# Minibinder recognition of a YlbF family regulator

The target is a YlbF family regulator from Ignavibacteria.

Target sequence: MLDTNTKQHINNFVEVLKNFEEYNDFVIASEANENDPELKSLRKELGRLRKHFNENQNNGNMTQEEIQRLRSLQNHINSHHIVHNLVSSQNELIMILQECNESISREIGLDFAQNTAPSSCCG

Starting binder sequence: MTKREKLESYARGFSSSPNFEEAVKELVDKLASEMKGLKRLRRIFRFAFLTEEEYEEELSKYL

Predicted complex (target, then binder):
């Protein structure tokens, strides 16, 4: 359970982050990605083909034509301009958070990623 | 104080918590109450703490 002081810092962090243009750009891009009718249709069809593939992988009944259609749908989605804009806005937001993480890590002498990573290392 | 300096100050405040994973979860939950796309916010915060290789691999799963 988080103490009150930690929760307050979290609330304040969120309010400051929401004032970044990069955050707002990401929110807009995310909503465009979720609401675009072409992307909705492409992802629905991709889901149907993936379900068909999973149901038939023990039987080996996936035709070459179906495999090519699956690849084509994946490429169509990945090349869509709304998806590119989402990835770009996401990367900008991540850069802000990574700069914040680096600054904190230097002052504290810890790496946030090391606190969550498996520590097994060859020696 | 600039917006970046404020952001860092508040992040320093919650990052010293012994329950950092719980703190990140609370942060994501609060942001999610204002937008759909909770999965993307969780990815963003996870990606901020991954190496470049781990980041590229994770990103490809959600495109």
């Amino acid at each position: 359970m988080l103490d009150t002081n930690t929760k307050q810092h979290i609330n304040n962090f969120v309010e400051v982050l929401k004032n970044f243009e990069e955050y707002n750009d990401f929110v807009i891009a995310s909503e465009a990605n979720e609401n675009d009718p072409e992307l909705k249709s492409l992802r629905k069809e991709l889901g149907r083909l993936r379900k068909h593939f999973n149901e038939n992988q023990n039987n080996g009944n996936m035709t070459q034509e179906e495999i090519q259609r699956l690849r084509s749908l994946q490429n169509h989605i990945n090349s869509h301009h709304i998806v590119h804009n989402l990835v770009s806005s996401q990367n900008e937001l991540i850069m802000i958070l990574q700069e914040c993480n680096e600054s904190i890590s230097r002052e504290i002498g810890l790496d946030f990623a090391q606190n969550t990573a498996p520590s097994s290392c060859c020696g | 104080m600039t917006k970046r300096e404020k952001l860092e100050s508040y992040a320093r405040g919650f990052s010293s918590s012994p329950n950092f994973e719980e703190a990140v979860k609370e942060l994501v939950d609060k942001l999610a109450s204002e937008m759909k796309g909770l999965k993307r916010l969780r990815r963003i915060f996870r990606f901020a703490f991954l190496t470049e290789e781990e980041y590229e691999e994770e990103l490809s799963k959600y495109l």

All structures and outcomes below come from computational prediction, and none has been verified experimentally.

## Round 1: R12→S/S17→E

R12→S/S17→E was predicted to be deleterious. In the starting design, R12 on the binder's first helix formed a salt bridge with target E107, while loop residue S17 only grazed target L2 and T6. The variant could not be placed reliably on the target. Serine cannot replace that charge pair, a plausible cost, although the two changes were not separated.

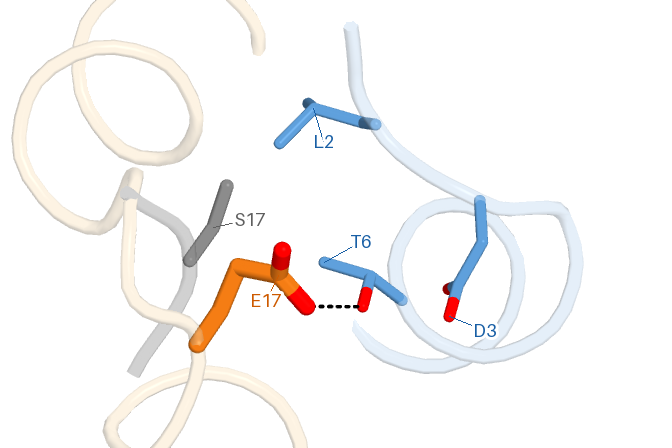
S17→E beside target L2, D3 and T6, with the old side chain gray, the new one orange and target residues blue. Throughout, dashed lines are the polar contacts of just the one model drawn; a bond that most other predictions lack is treated as absent in the text.

## Round 2: Y10→R/F45→L

With Y10→R/F45→L, the design was expected to be a much weaker binder. Y10 in helix 1 had rested against target N12, F13 and V16, and F45 in helix 3 against target L97. No dependable binding arrangement emerged once both rings were gone. Either a charge beside nonpolar residues or a smaller hydrophobic side chain could have been responsible.

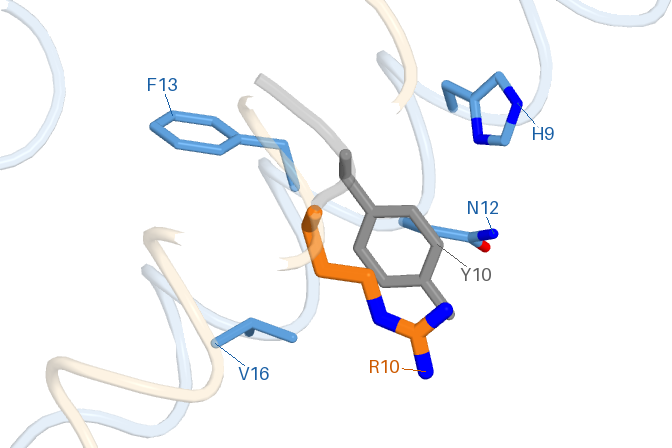
Y10→R with target H9, N12, F13 and V16.

## Round 3: L7→I/N19→K

L7→I/N19→K was inferior by the score. Binder L7 had nestled among target F13, V16, L17 and F20, whereas the binder's loop residue N19 merely brushed target M1 and L2. The variant's placement was uncertain. Isoleucine branches closer to the backbone than leucine and may have fitted this patch poorly, but the lysine could also have contributed.

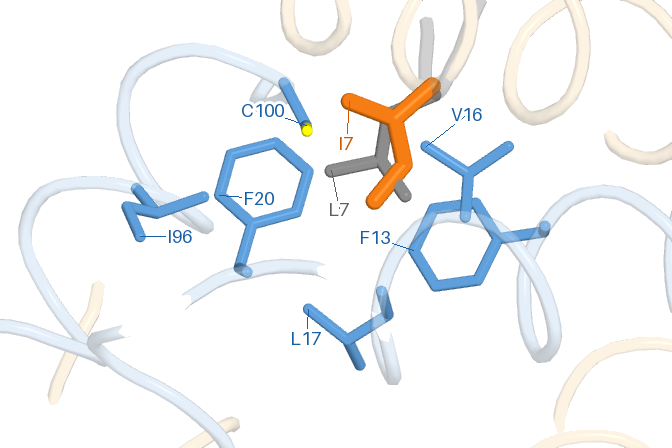
L7→I among target F13, V16, L17, F20, I96 and C100.

## Round 4: F14→Y

F14→Y gave a poorer predicted binder. The phenylalanine, in binder helix 1, had lain against target H9, I10 and F13, and adding a single hydroxyl left the complex without a well-defined arrangement. The site may lack room for the extra oxygen, or a partner to compensate for burying it.

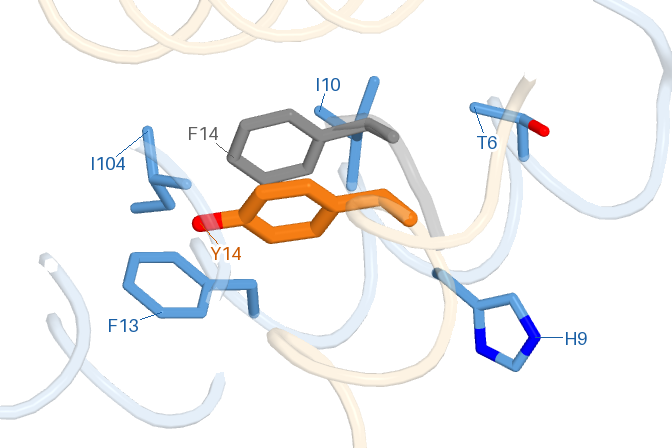
F14→Y near target T6, H9, I10, F13 and I104.

## Round 5: M35→K/A48→I

M35→K/A48→I was computed to be favorable, and the variant replaced the starting design as the incumbent. In the binder loop after helix 2, M35 had touched target Y23, F26 and V27. Lysine retained V27 and formed a salt bridge with target E31. In helix 3, A48 had reached only target L97, while isoleucine extended to Q98 and N101 as well.

Elsewhere, binder L7 gained target C100, and binder R12 replaced E8 as the hydrogen-bond partner of target S103. The new charge pair and the fuller packing were both plausible sources of the gain.

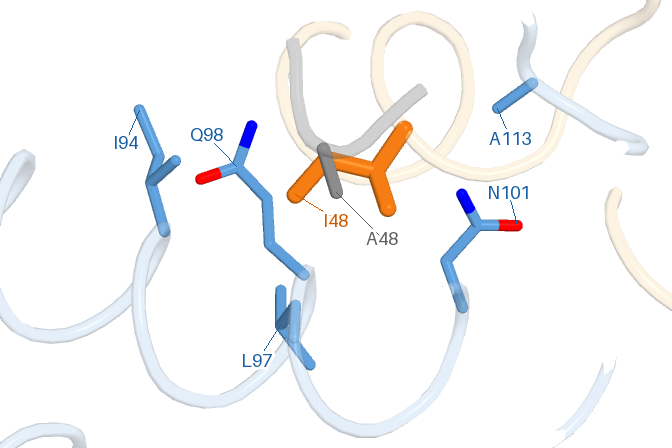
A48→I with target I94, L97, Q98, N101 and A113.

## Round 6: N19→G

N19→G was computed to be unfavorable. This binder loop position had made only glancing contact with target M1 and L2, and glycine kept just the latter. Binder S17 even gained a hydrogen bond to target T6. The contacts did not explain the decline, though glycine may have loosened the loop.

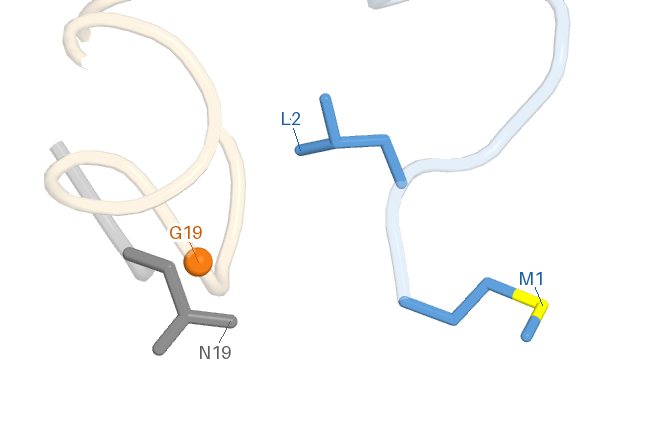
N19→G beside target M1 and L2.

## Round 7: K35→L

A weaker binder was expected from K35→L. Leucine touched target Y23 but gave up the lysine's contact with target V27 and its salt bridge to target E31. Binder L31 lost target Y23, and binder R12 lost its hydrogen bond to target S103. This single change suggested that position 35 was better served by a long, positive side chain than by a purely hydrophobic one.

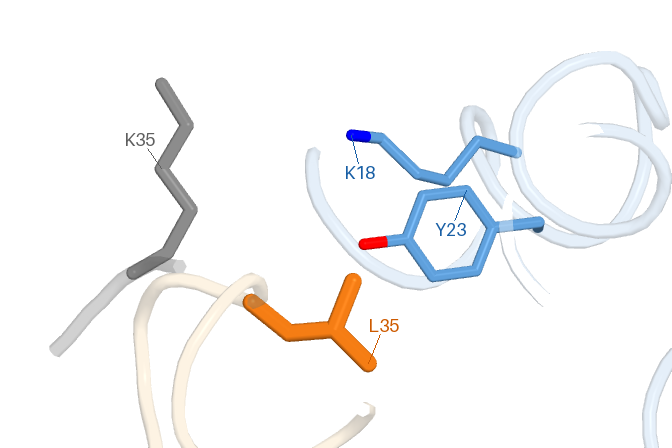
K35→L near target K18 and Y23, with the old binder superimposed on the new pose.

## Round 8: E22→S/I48→Q

The pair E22→S/I48→Q proved inferior by the score. In binder helix 2, E22 had touched target M1 and L2 and hydrogen-bonded to the M1 backbone; serine retained only L2. Glutamine at binder position 48 made no persistent contact where isoleucine had covered target L97, Q98 and N101, and the binder shifted on the target. A polar amide probably suited L97 less well, but both sites lost interactions and either could have mattered.

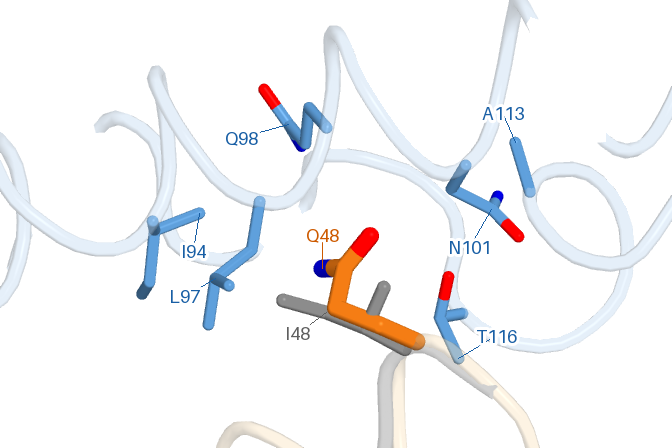
I48→Q with target I94, L97, Q98, N101, A113 and T116.

## Round 9: F14→M/L31→P

F14→M/L31→P was predicted to be strongly deleterious. Binder F14 had engaged target H9, I10 and F13, and binder L31 had engaged target V14, L17 and Y23. The variant had no reliable docking position. Methionine lacks the flat ring, while proline cannot donate a backbone hydrogen bond and may have distorted helix 2, so packing and fold could both have suffered.

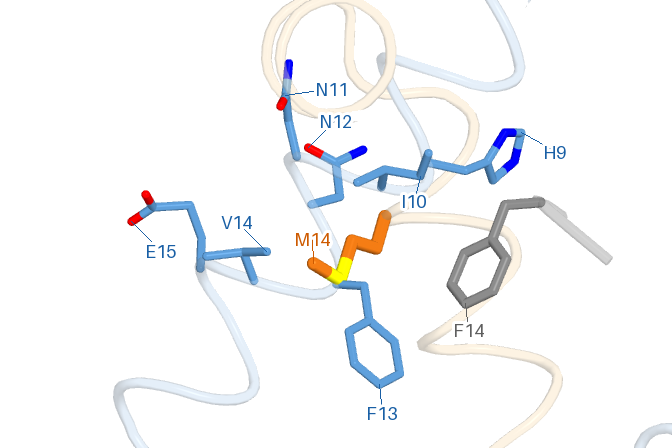
F14→M near target H9, I10 and F13, with the variant superimposed on the earlier design's pose.

## Round 10: K3→R/K6→L

K3→R/K6→L produced a better predicted binder, which became the incumbent. At the start of binder helix 1, arginine preserved the lysine's hydrogen bond to the target N19 backbone and its contact with target F20. K6 had touched target V16, but leucine showed no consistent contact there. Farther along, binder A11 gained target C100 and binder R12 settled against target S103. The changed residues' own contacts did not account for the improvement; a better-seated helix was one possibility.

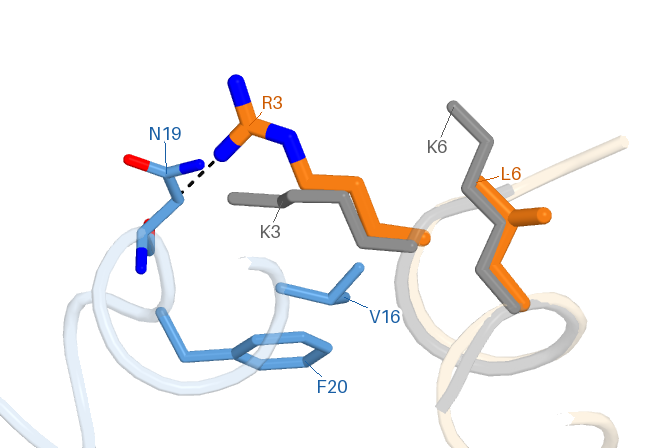
K3→R/K6→L beside target V16, N19 and F20.

## Round 11: K36→G

K36→G was far inferior by the score. The binder's loop lysine had no lasting contact with the target, yet the glycine variant could not be positioned with confidence. Lost contacts at this residue therefore offered no explanation. Added flexibility between helices 2 and 3 might have disturbed their alignment.

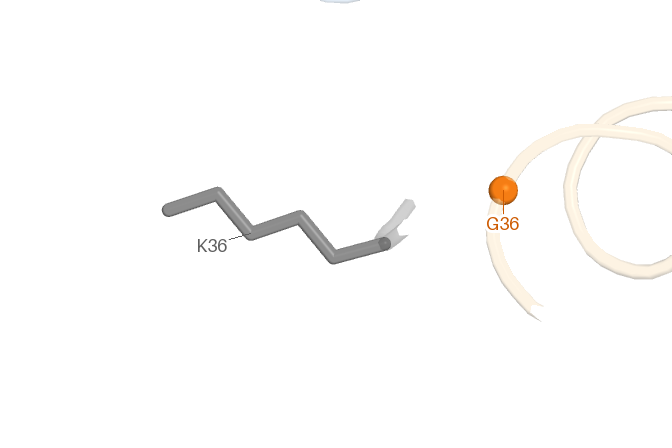
K36→G, with no target residue close enough to be drawn.

## Round 12: D29→E

D29→E was computed to be highly unfavorable. Neither acid at this position in binder helix 2 engaged the target persistently. Nevertheless, binder A11, R12 and K30 lost their packing with target C100, S103 and V14, respectively. The effect appeared indirect, and why one extra methylene cost so much remained unclear.

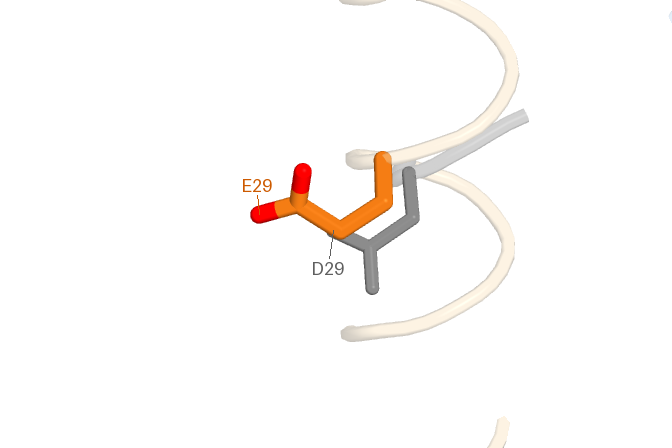
D29→E, with no target residue near enough to appear.

## Round 13: R3→Y/E26→W

R3→Y/E26→W made a much poorer predicted binder. Binder R3 had hydrogen-bonded to the target N19 backbone and leaned on target F20, while E26 in binder helix 2 lay against target L2 and K7. No trustworthy arrangement was found for the variant. Bulky rings may have fitted badly where flexible, charged side chains had been, though neither was tested alone.

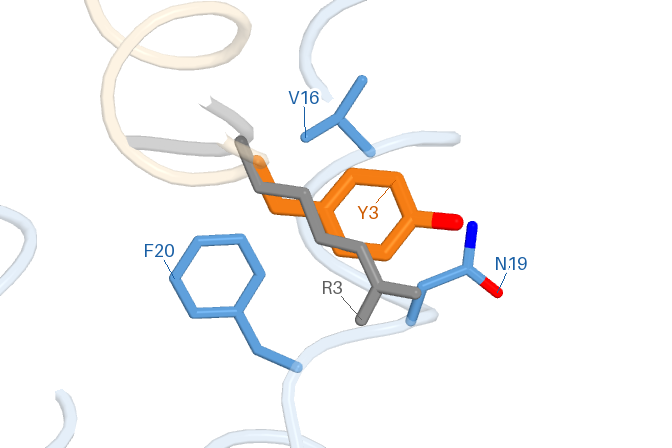
R3→Y with target V16, N19 and F20.

## Round 14: E57→K

The prediction for E57→K was strongly deleterious. This position in binder helix 4 made no stable target contact with either charge. At a distance, binder E8 and R12 lost their packing on target S103, and binder A11 lost target C100. Charge reversal may have upset the binder's internal electrostatics, but the contacts revealed no direct cause.

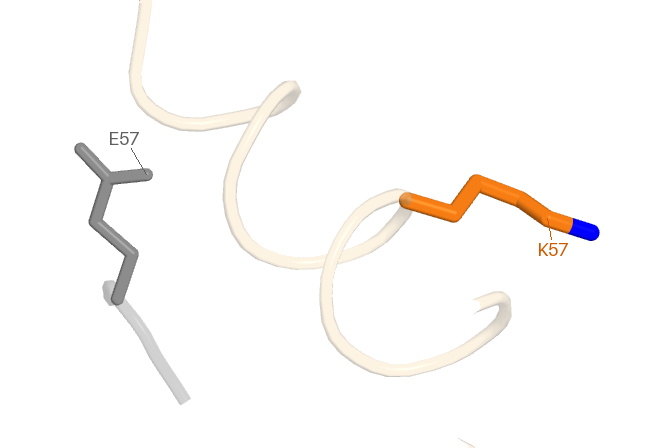
E57→K, with the old binder superimposed on the new pose and no target residue close enough to be drawn.

## Round 15: F14→A/E22→D

F14→A/E22→D was expected to yield a far weaker binder. Alanine removed the binder ring that had met target H9, I10 and F13, and aspartate shortened the side chain that had reached the target M1 backbone. The complex again lacked a dependable geometry. Despite the accompanying change, the result agreed with rounds 4 and 9 in suggesting a preference for phenylalanine at position 14.

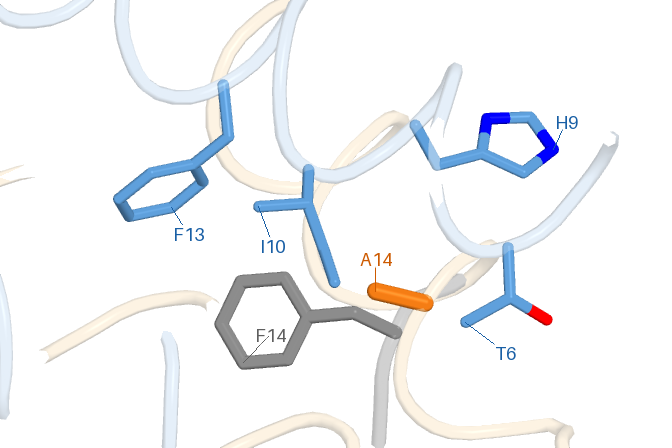
F14→A near target T6, H9, I10 and F13.

## Round 16: R3→K/R12→Y

R3→K/R12→Y was computed to be very unfavorable. The restored binder lysine kept the hydrogen bond to the target N19 backbone and the contact with target F20. Binder R12 had hydrogen-bonded to target S103 and lain along S103, I104 and E107, whereas tyrosine only skimmed I104, E107 and I108. Binder I48 also lost a backbone hydrogen bond with target N101. These losses pointed toward position 12, as in round 1, without isolating it.

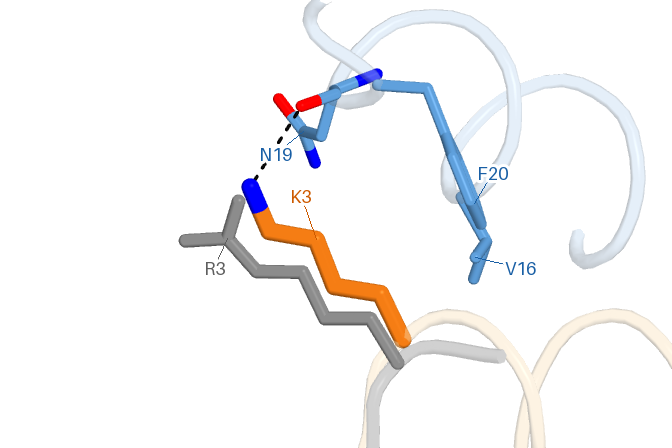
R3→K beside target V16, N19 and F20.

## Round 17: L27→V

L27→V was predicted to be beneficial and became the incumbent. Valine in binder helix 2 touched target I10 and F13, just as leucine had. Nearby, binder N19 gained a hydrogen bond to the target M1 backbone, while binder E22 lost its packing on M1. The smaller side chain may have let the helix settle more comfortably, although the contacts alone did not establish this.

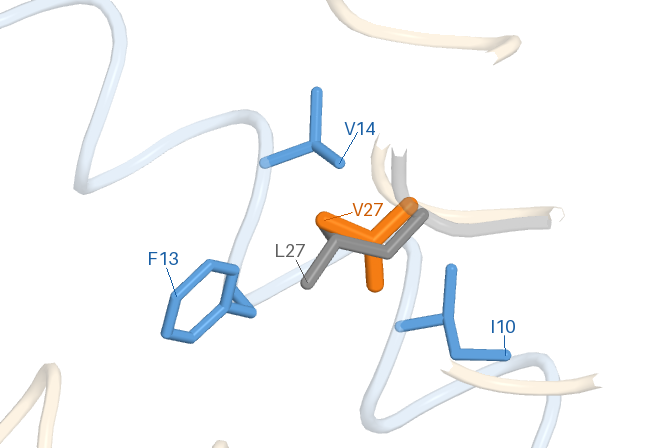
L27→V with target I10, F13 and V14.

## The final design

The best design was that of round 17, carrying K3→R/K6→L/L27→V/M35→K/A48→I. It was far superior to the starting design by the score, and its interface was modelled with confidence.

Final binder sequence: MTRRELLESYARGFSSSPNFEEAVKEVVDKLASEKKGLKRLRRIFRFIFLTEEEYEEELSKYL

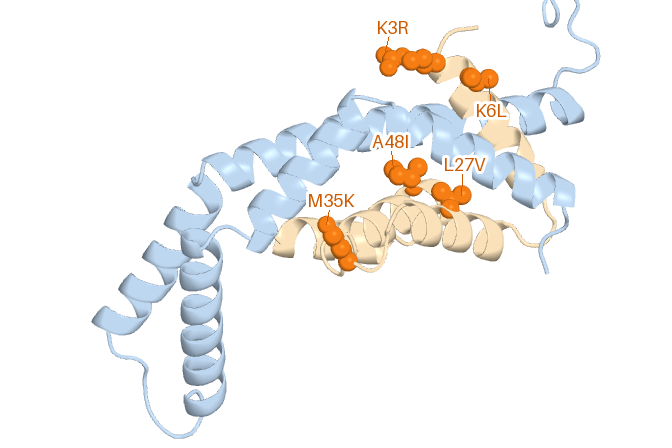
The whole final complex, with the target pale blue, the binder pale orange and side chains that differ from the start as orange spheres.

## What the predictions favor

The predictions favored closely fitted hydrophobic side chains around target F13. Binder L7, Y10, A11, F14, V27 and F45 all touched it in the final model, while binder L31 covered neighboring target V14, L17 and Y23. The clearest preferences were phenylalanine over tyrosine at position 14 and valine over leucine at 27. On helix 3, binder L41 and I44 met target F26, and F45, I48 and F49 met target L97. Support for isoleucine at 48 came only from paired changes.

Around this core, long positive side chains were favored: binder R12 for target S103 and E107, K35 for target E31, and arginine or lysine at position 3 beside target F20. Binder R4, never varied, paired with target E22 and E99.

The predictions argued against glycine at binder loop positions 19 and 36 and leucine at 35. From paired changes, they also cautioned against proline at 31 and rings at 3, 12 or 26. Binder D29 and E57 were best left alone, since changing either carried a large predicted cost even though neither steadily touched the target.